Q: The target is argininosuccinate lyase from Jonesia: MASTRMTHTRHHAPRKVSVWGGRFRDADAFMTYLDITSREGKPMSSDFLTDVRLGDYNLDAAEAVHGDINAGLIRLSHARSFANAVRAQLPENGKINALYAIYDLDASDVRVVEQSRMQLLGVFDYEVG

The starting antibody Fv, numbered sequentially along each chain, is: VH: QVQLVESGGGVVQPGRSLRLSCAASGFTFKDYWMHWVRQTPDRGLEWVAIIGLSNSVKFYADSVKGRFTISRDNYKNTLYLQMNSLRAEDTAVYFCARQEKDEDSGSPLDYWGQGTLVTVSS VL: DIQMTQSPSTLSASVGDRVTITCRASQSISDRLAWYQQKPGKAPKLLIYKASTLQTGVPSRFSGSGSGTEFTLTISGLQPDDFVTYYCLQGDNPRTFGQGTKVEIK

Folding the sequences together gives this model.
């Protein structure tokens, strides 16, 4: 199925960014978790969407970080306006090494399975720039 | 046989944009993670970006973050690099490369294109 | 980010010599290291992956060793075509290369 995920419905929220945190052995493991793939005759999905019951979202409005979280926050496209708010929600050192941010999305009501590899850190206001 | 062919390089002024393409053949393009790597005589090889099996996950070198966008079209078997706000230090030969998908291989870049030259000069 | 320090920058040798090139990682990368050969005007060619595994079609005079932070490429019995540049690449994100070693005929 060709991606038309530029159209978002239930959770669209201009100037909100939803940020998840988790822990993965390396960046390749995190990329595998996030990749949306079509498996022979099956709907496109990812392990992330299996854990986080979000439905379709704008893939071009998503950014991932793996490794040193404090350094990685600076590398997010709009992070200057929300990085400190995310940093305040980070658990104690060493608990997470991965972030996934989805812009223009409010995931506060999204159900997450109990054994999810990623947990919502929060929904934050951001400024474009 | 695996083949990667870059195109779209050229001479541009600082602050301008350029789009590179990488045409893939001889393998199932949609099953492989893809990279851009650039090279200059004085700085050697520098990794630029990686993209997952779709446009869902992308990572960038700090030097290009916010200016470059990697993307792919799995129907056309083509990888792209959109380069905005180009600077003199972006002058390089740009290669696309395939990542070996066997996790036990250490994930090397096993096949590379011939490269395309980007020159950013006033 | 993981810094790769490759040495020497330039190496002078004769045909038939045995040479070694070293890469050191700023933190452990286990065995996720690859070695590449690059001839002038050409793309890099994969020689060794996973620190010590020879890529198909690469002559057996090339070998690799090491794990963790210290890695070595050895060329036993240099041939005329081997007087080119070599790079290491670590496989963690972000990928980083060594600075390169140019092997020159002396």
């Amino acid at each position: 199925m060709a991606s038309t995920r530029m159209t978002h419905t239930r959770h669209h929220a201009p100037r909100k960014v939803s940020v998840w945190g988790g822990r993965f052995r390396d960046a390749d493991a995190f990329m595998t978790y996030l990749d949306i793939t079509s498996r022979e005759g099956k709907p496109m999905s990812s392990d992330f969407l299996t854990d986080v019951r979000l439905g379709d979202y704008n893939l071009d409005a998503a950014e991932a970080v793996h490794g040193d979280i404090n350094a990685g926050l600076i590398r997010l496209s709009h992070a200057r306006s929300f990085a400190n708010a995310v940093r305040a929600q980070l658990p104690e050192n060493g608990k997470i090494n991965a972030l996934y941010a989805i812009y223009d999305l409010d995931a506060s009501d999204v159900r997450v399975v109990e054994q999810s590899r990623m947990q919502l850190l929060g929904v934050f206001d951001y400024e474009v720039g | 046989q695996v083949q990667l062919v870059e195109s779209g390089g050229g001479v541009v002024q600082p602050g301008r944009s350029l789009r590179l393409s990488c045409a893939a053949s001889g393998f199932t393009f949609k099953d492989y993670w893809m990279h851009w790597v650039r090279q200059t005589p004085d700085r050697g090889l520098e990794w630029v970006a990686i993209i997952g099996l779709s446009n869902s996950v992308k990572f960038y070198a700090d030097s290009v973050k916010g200016r470059f966008t990697i993307s792919r079209d799995n129907y056309k078997n083509t990888l792209y690099l959109q380069m905005n706000s180009l600077r003199a230090e972006d002058t390089a030969v740009y290669f696309c490369a395939r990542q070996e998908k066997d996790e036990d291989s250490g994930s090397p870049l096993d096949y590379w294109g011939q490269g395309t030259l980007v020159t950013v000069s006033s | 980010d993981i810094q790769m320090t490759q040495s020497p920058s330039t190496l002078s040798a004769s045909v038939g010599d045995r040479v070694t090139i070293t890469c050191r990682a700023s933190q452990s990368i286990s065995d996720r290291l690859a070695w590449y050969q690059q001839k002038p005007g050409k793309a890099p060619k994969l020689l060794i992956y996973k620190a010590s595994t020879l890529q198909t079609g690469v002559p057996s005079r090339f070998s690799g060793s090491g794990s963790g932070t210290e890695f070595t490429l050895t060329i036993s019995g240099l041939q005329p075509d081997d007087f080119v540049t070599y790079y290491c690449l670590q496989g963690d994100n972000p990928r980083t290369f060594g600075q390169g070693t140019k092997v020159e005929i002396k």

A: All structures and binding effects here are computed, not measured.

Q: Would light-chain R95->S, in CDR-L3, be a gain or a loss for binding?

A: A large predicted loss. R95 forms a salt bridge with D28 on a target helix. Serine is short and uncharged, and the variant cannot be placed reliably on the target. The starting antibody remains the working design.

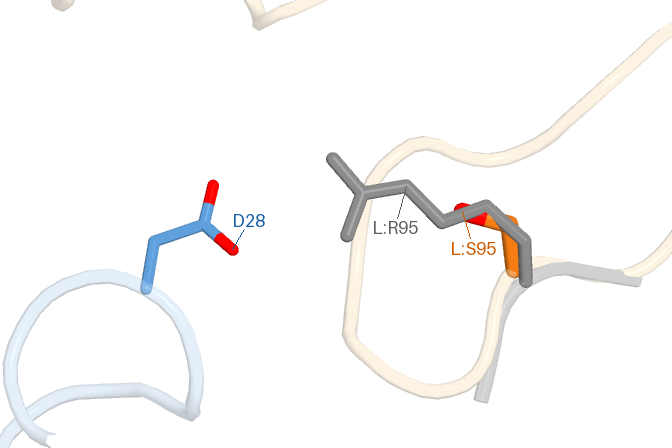
Light-chain R95->S overlaid on the earlier pose near target D28, with the old side chain gray, the new one orange and target residues blue. In every panel, a dashed line is a polar contact in that particular model; the text counts only contacts that most of the models share.

Q: Does light-chain R95->F compromise recognition?

A: Yes, severely, in the prediction. Phenylalanine offers bulk but no charge, and again no dependable binding mode emerges. Since small and large neutral replacements both fail, the charge pairing with target D28 probably matters.

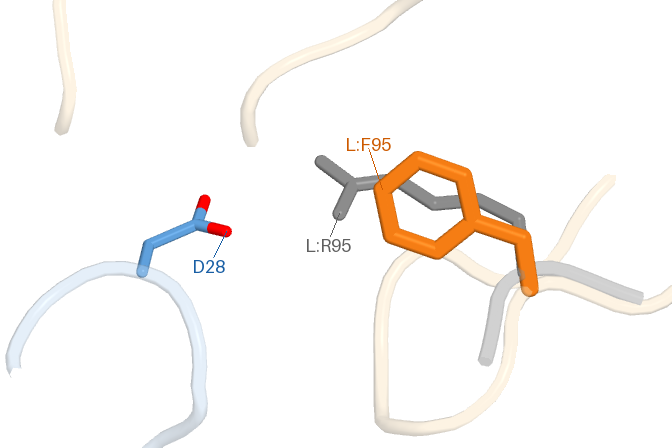
Light-chain R95->F overlaid on the earlier pose near target D28.

Q: Would heavy-chain L53->E with K58->Y, in CDR-H2, outcompete the working design?

A: No, it is predicted to lose badly. L53 lies against target loop residues D35 and T37, its backbone hydrogen-bonding to D35, while K58 has no consistent contact. Glutamate might repel D35, but the variant's placement is uncertain and neither substitution is tested alone.

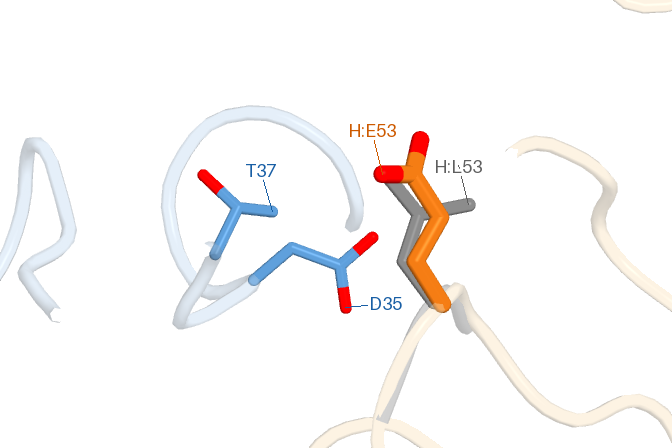
Heavy-chain L53->E overlaid on the earlier pose near target D35 and T37.

Q: Would heavy-chain I50->T, in CDR-H2, bind better or worse?

A: Much worse, as modelled, with no trustworthy pose. I50 rests against M31 on the target helix, and the smaller, more polar threonine probably covers that hydrophobic side chain poorly.

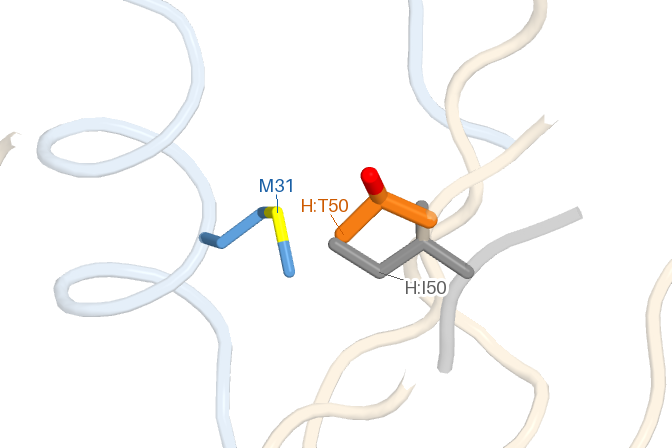
Heavy-chain I50->T near target M31.

Q: What's the verdict on heavy-chain G52->Q in CDR-H2 with Q99->R in CDR-H3?

A: Strongly unfavourable for predicted binding. G52 only grazes target M31 and D35, and Q99 hydrogen-bonds to target D28. Longer side chains may crowd either spot, but the complex is too uncertain to tell.

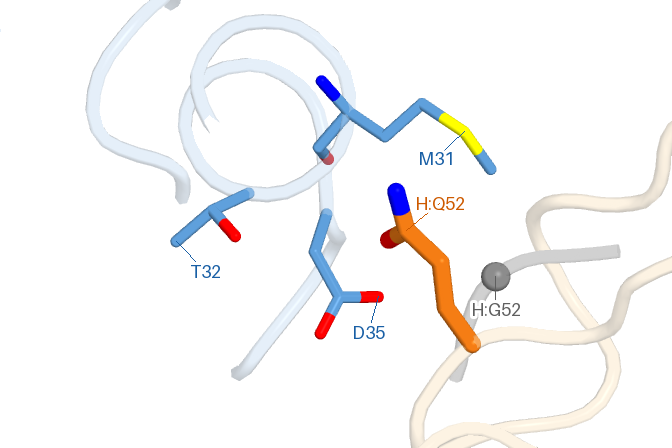
Heavy-chain G52->Q near target M31, T32 and D35.

Q: Would heavy-chain G52->P be a gain or a loss?

A: A large predicted gain, and it enters the working design. Proline sits snugly against target M31 and D35, which glycine hardly reaches. Heavy-chain S54 gains hydrogen bonds to D35, and S56 bonds to the target's I36 backbone, although heavy-chain W33 loses its bond to D35 and L53 its packing there. The compact ring plausibly fills a gap and steadies the loop.

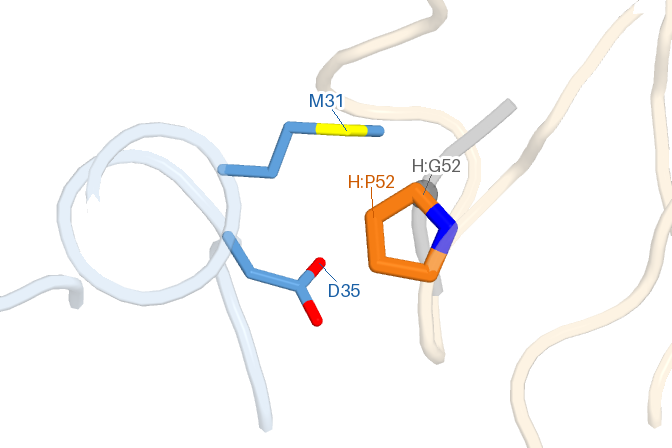
Heavy-chain G52->P near target M31 and D35.

Q: Does heavy-chain L53->Q, with P108->A in CDR-H3, compromise recognition?

A: No, predicted recognition improves, and both are carried forward. Q53 keeps leucine's backbone bond to target D35 and its contact with T37, while position 108 makes no lasting contact either way. Heavy-chain S54 now leans on target I36, and S56 trades its bonds with target D35 and I36 for bonds with the L34 backbone and Y100. Glutamine may suit these polar surroundings, but the credit cannot be divided.

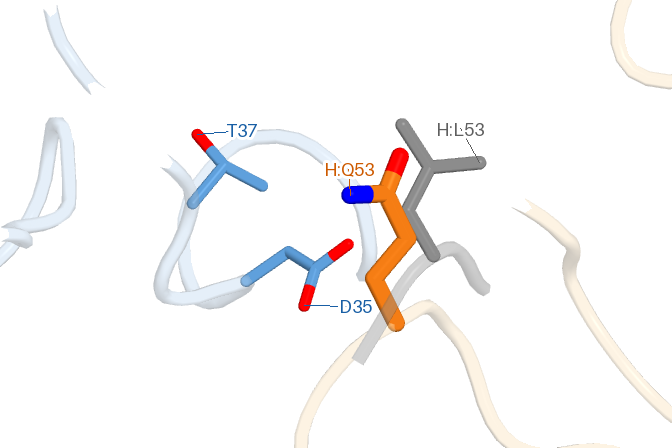
Heavy-chain L53->Q near target D35 and T37.

Q: Would heavy-chain S56->P with V57->P, in CDR-H2, outcompete the working design?

A: No, it is expected to fall far behind. P57 keeps valine's contacts with target M31 and L34, but P56 meets target L59 in place of serine's partners, L34, I36 and Y100. Heavy-chain Q53, S54 and F59 also lose packing. Proline lacks both a hydroxyl and a backbone NH, and adjacent prolines may distort the loop.

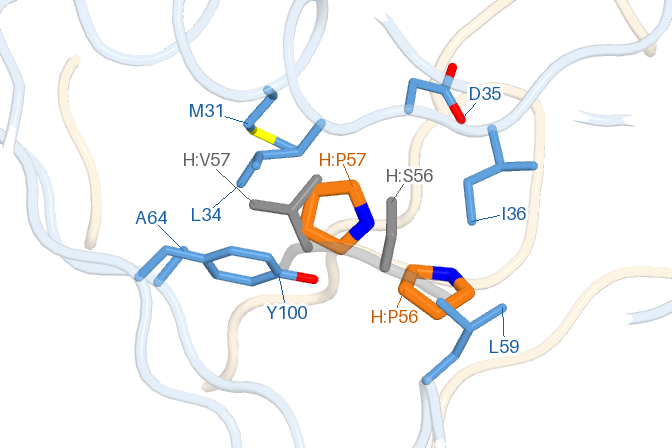
Heavy-chain S56->P and V57->P near target M31, L34, D35, I36, L59, A64 and Y100.

Q: Would heavy-chain P52->G with Q53->L bind better or worse?

A: Much worse, by prediction. Glycine again only skims target M31 and D35. Leucine adds packing against D35 and heavy-chain W33 regains its bond there, but S54 loses its hold on D35 and I36. A108 is still present, so it apparently cannot sustain the improvement alone.

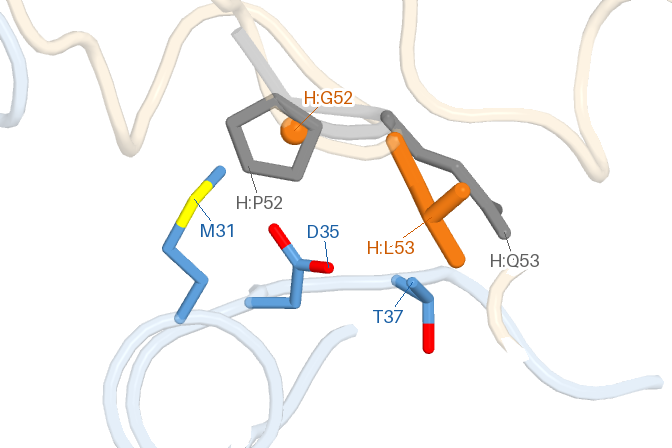
Heavy-chain P52->G and Q53->L near target M31, D35 and T37.

Q: What's the verdict on heavy-chain S56->K?

A: Unfavourable, with far weaker predicted binding. Lysine lies against target I36 and L59 but gives up the hydrogen bonds to L34 and Y100, and heavy-chain V57 loses target M31. New salt bridges elsewhere, to target R25 and R75, do not compensate. As with proline, losing serine's small hydrogen-bonding side chain seems costly.

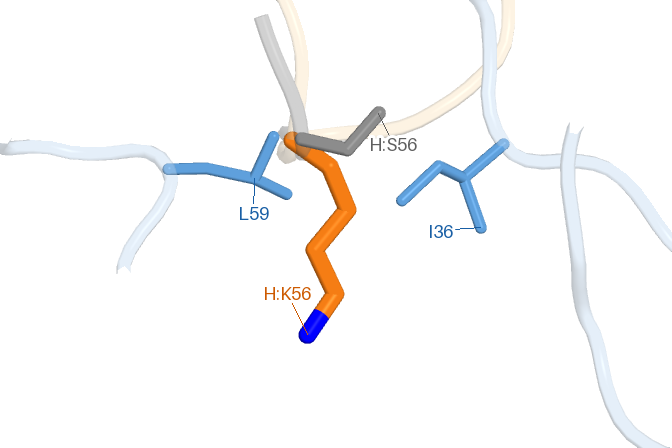
Heavy-chain S56->K near target I36 and L59, with the earlier binder overlaid on the new pose.

Q: Would heavy-chain I51->D, in CDR-H2, be a gain or a loss?

A: A large computed loss. I51 merely brushes target M31, and aspartate has no stable contact. Yet the pose shifts, pulling heavy-chain P52 off target D35, and Q53 off D35 and T37. Isoleucine probably supports the loop from within, where a charge is unwelcome.

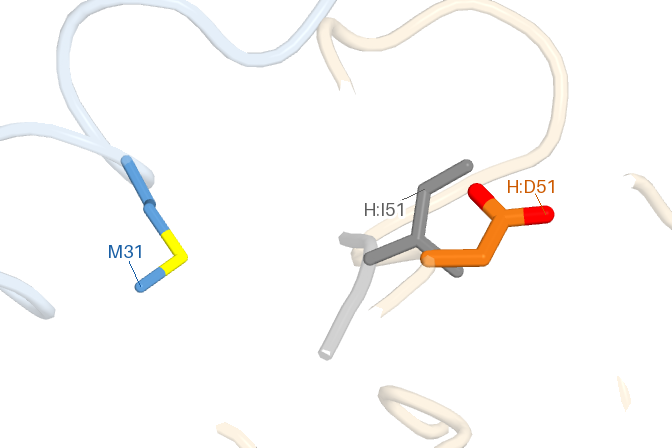
Heavy-chain I51->D near target M31.

Q: Does heavy-chain N55->D, in CDR-H2, compromise recognition?

A: No, predicted recognition is about the same, and the working design keeps N55. Asparagine rests against target L59, while the similarly sized aspartate only just reaches it, suggesting that this contact contributes little.

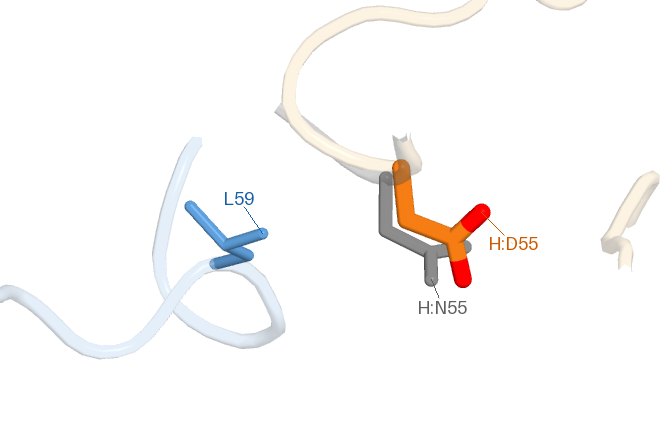
Heavy-chain N55->D near target L59.

Q: Would heavy-chain I50->L outcompete the working design?

A: No, it is predicted to lose, though less heavily than threonine did. Leucine still contacts target M31, but heavy-chain S54 loses target I36, and S56 swaps its bonds with target L34 and Y100 for D35 and I36. This position seems to need isoleucine's shape as well as its hydrophobicity.

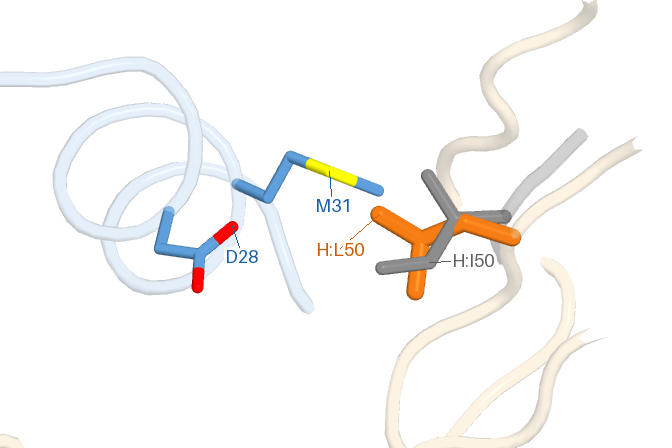
Heavy-chain I50->L near target D28 and M31.

Q: Would heavy-chain P52->R, with E103->H in CDR-H3, bind better or worse?

A: Far worse in the model, which finds no convincing arrangement. P52 fits against target M31 and D35, while E103 has no regular partner. Arginine, like glutamine earlier, may be too long for position 52, though both come with a second substitution.

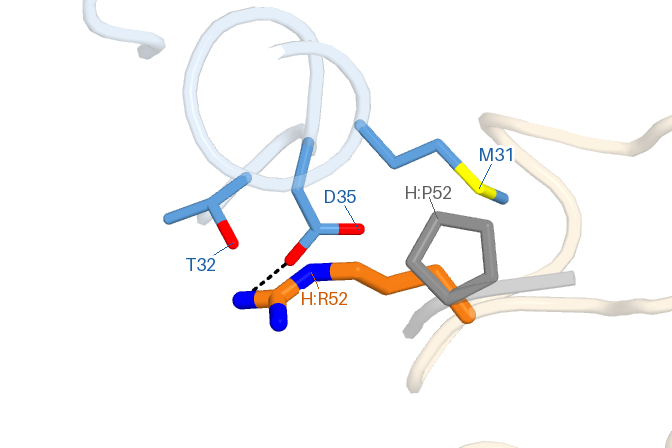
Heavy-chain P52->R near target M31, T32 and D35.

Q: What's the verdict on heavy-chain S107->N, in CDR-H3?

A: Favourable: predicted binding improves, and it joins the working design. Serine scarcely reaches target D28, whereas asparagine hydrogen-bonds to it. The longer amide probably closes the gap to the carboxylate that also pairs with light-chain R95.

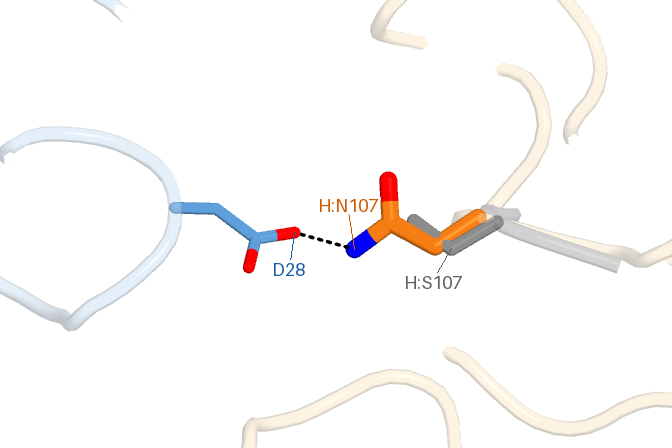
Heavy-chain S107->N near target D28.

Q: Which design is best overall?

A: The one with heavy-chain G52->P, L53->Q, S107->N and P108->A, predicted to bind far better than the start: VH: QVQLVESGGGVVQPGRSLRLSCAASGFTFKDYWMHWVRQTPDRGLEWVAIIPQSNSVKFYADSVKGRFTISRDNYKNTLYLQMNSLRAEDTAVYFCARQEKDEDSGNALDYWGQGTLVTVSS VL: DIQMTQSPSTLSASVGDRVTITCRASQSISDRLAWYQQKPGKAPKLLIYKASTLQTGVPSRFSGSGSGTEFTLTISGLQPDDFVTYYCLQGDNPRTFGQGTKVEIK

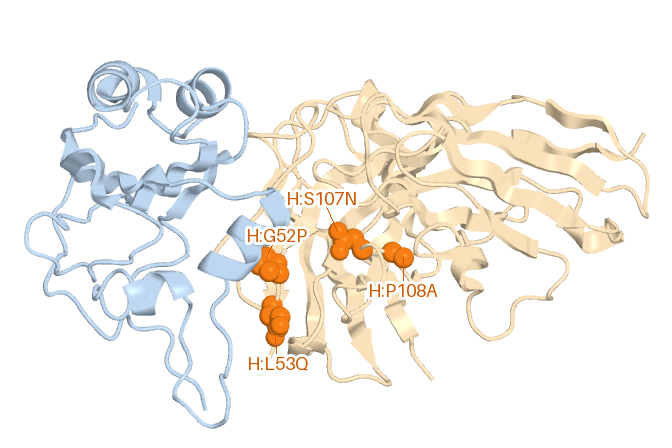
The final complex, with the target pale blue, the binder pale orange and side chains that differ from the start as orange spheres.

Q: What does this target want from a binder?

A: The predictions favor a positive charge and a hydrogen-bond donor at target D28, supplied by light-chain R95 and heavy-chain N107. They favor close hydrophobic cover of target M31, from heavy-chain I50 and P52 alongside W33, V57 and F59. Along target L34 to T37, they favor neutral hydrogen-bonding residues, heavy-chain Q53, S54 and S56, with I51 probably supporting them. A salt bridge from heavy-chain D62 to target R75 persists, though no trial tests it.

They disfavor removing the charge at light-chain 95, reshaping heavy-chain 50, or putting aspartate at heavy-chain 51 or lysine at 56. Less certainly, since these changes come in pairs, they also discourage long side chains at heavy-chain 52, an acid at 53, and prolines at 56 and 57.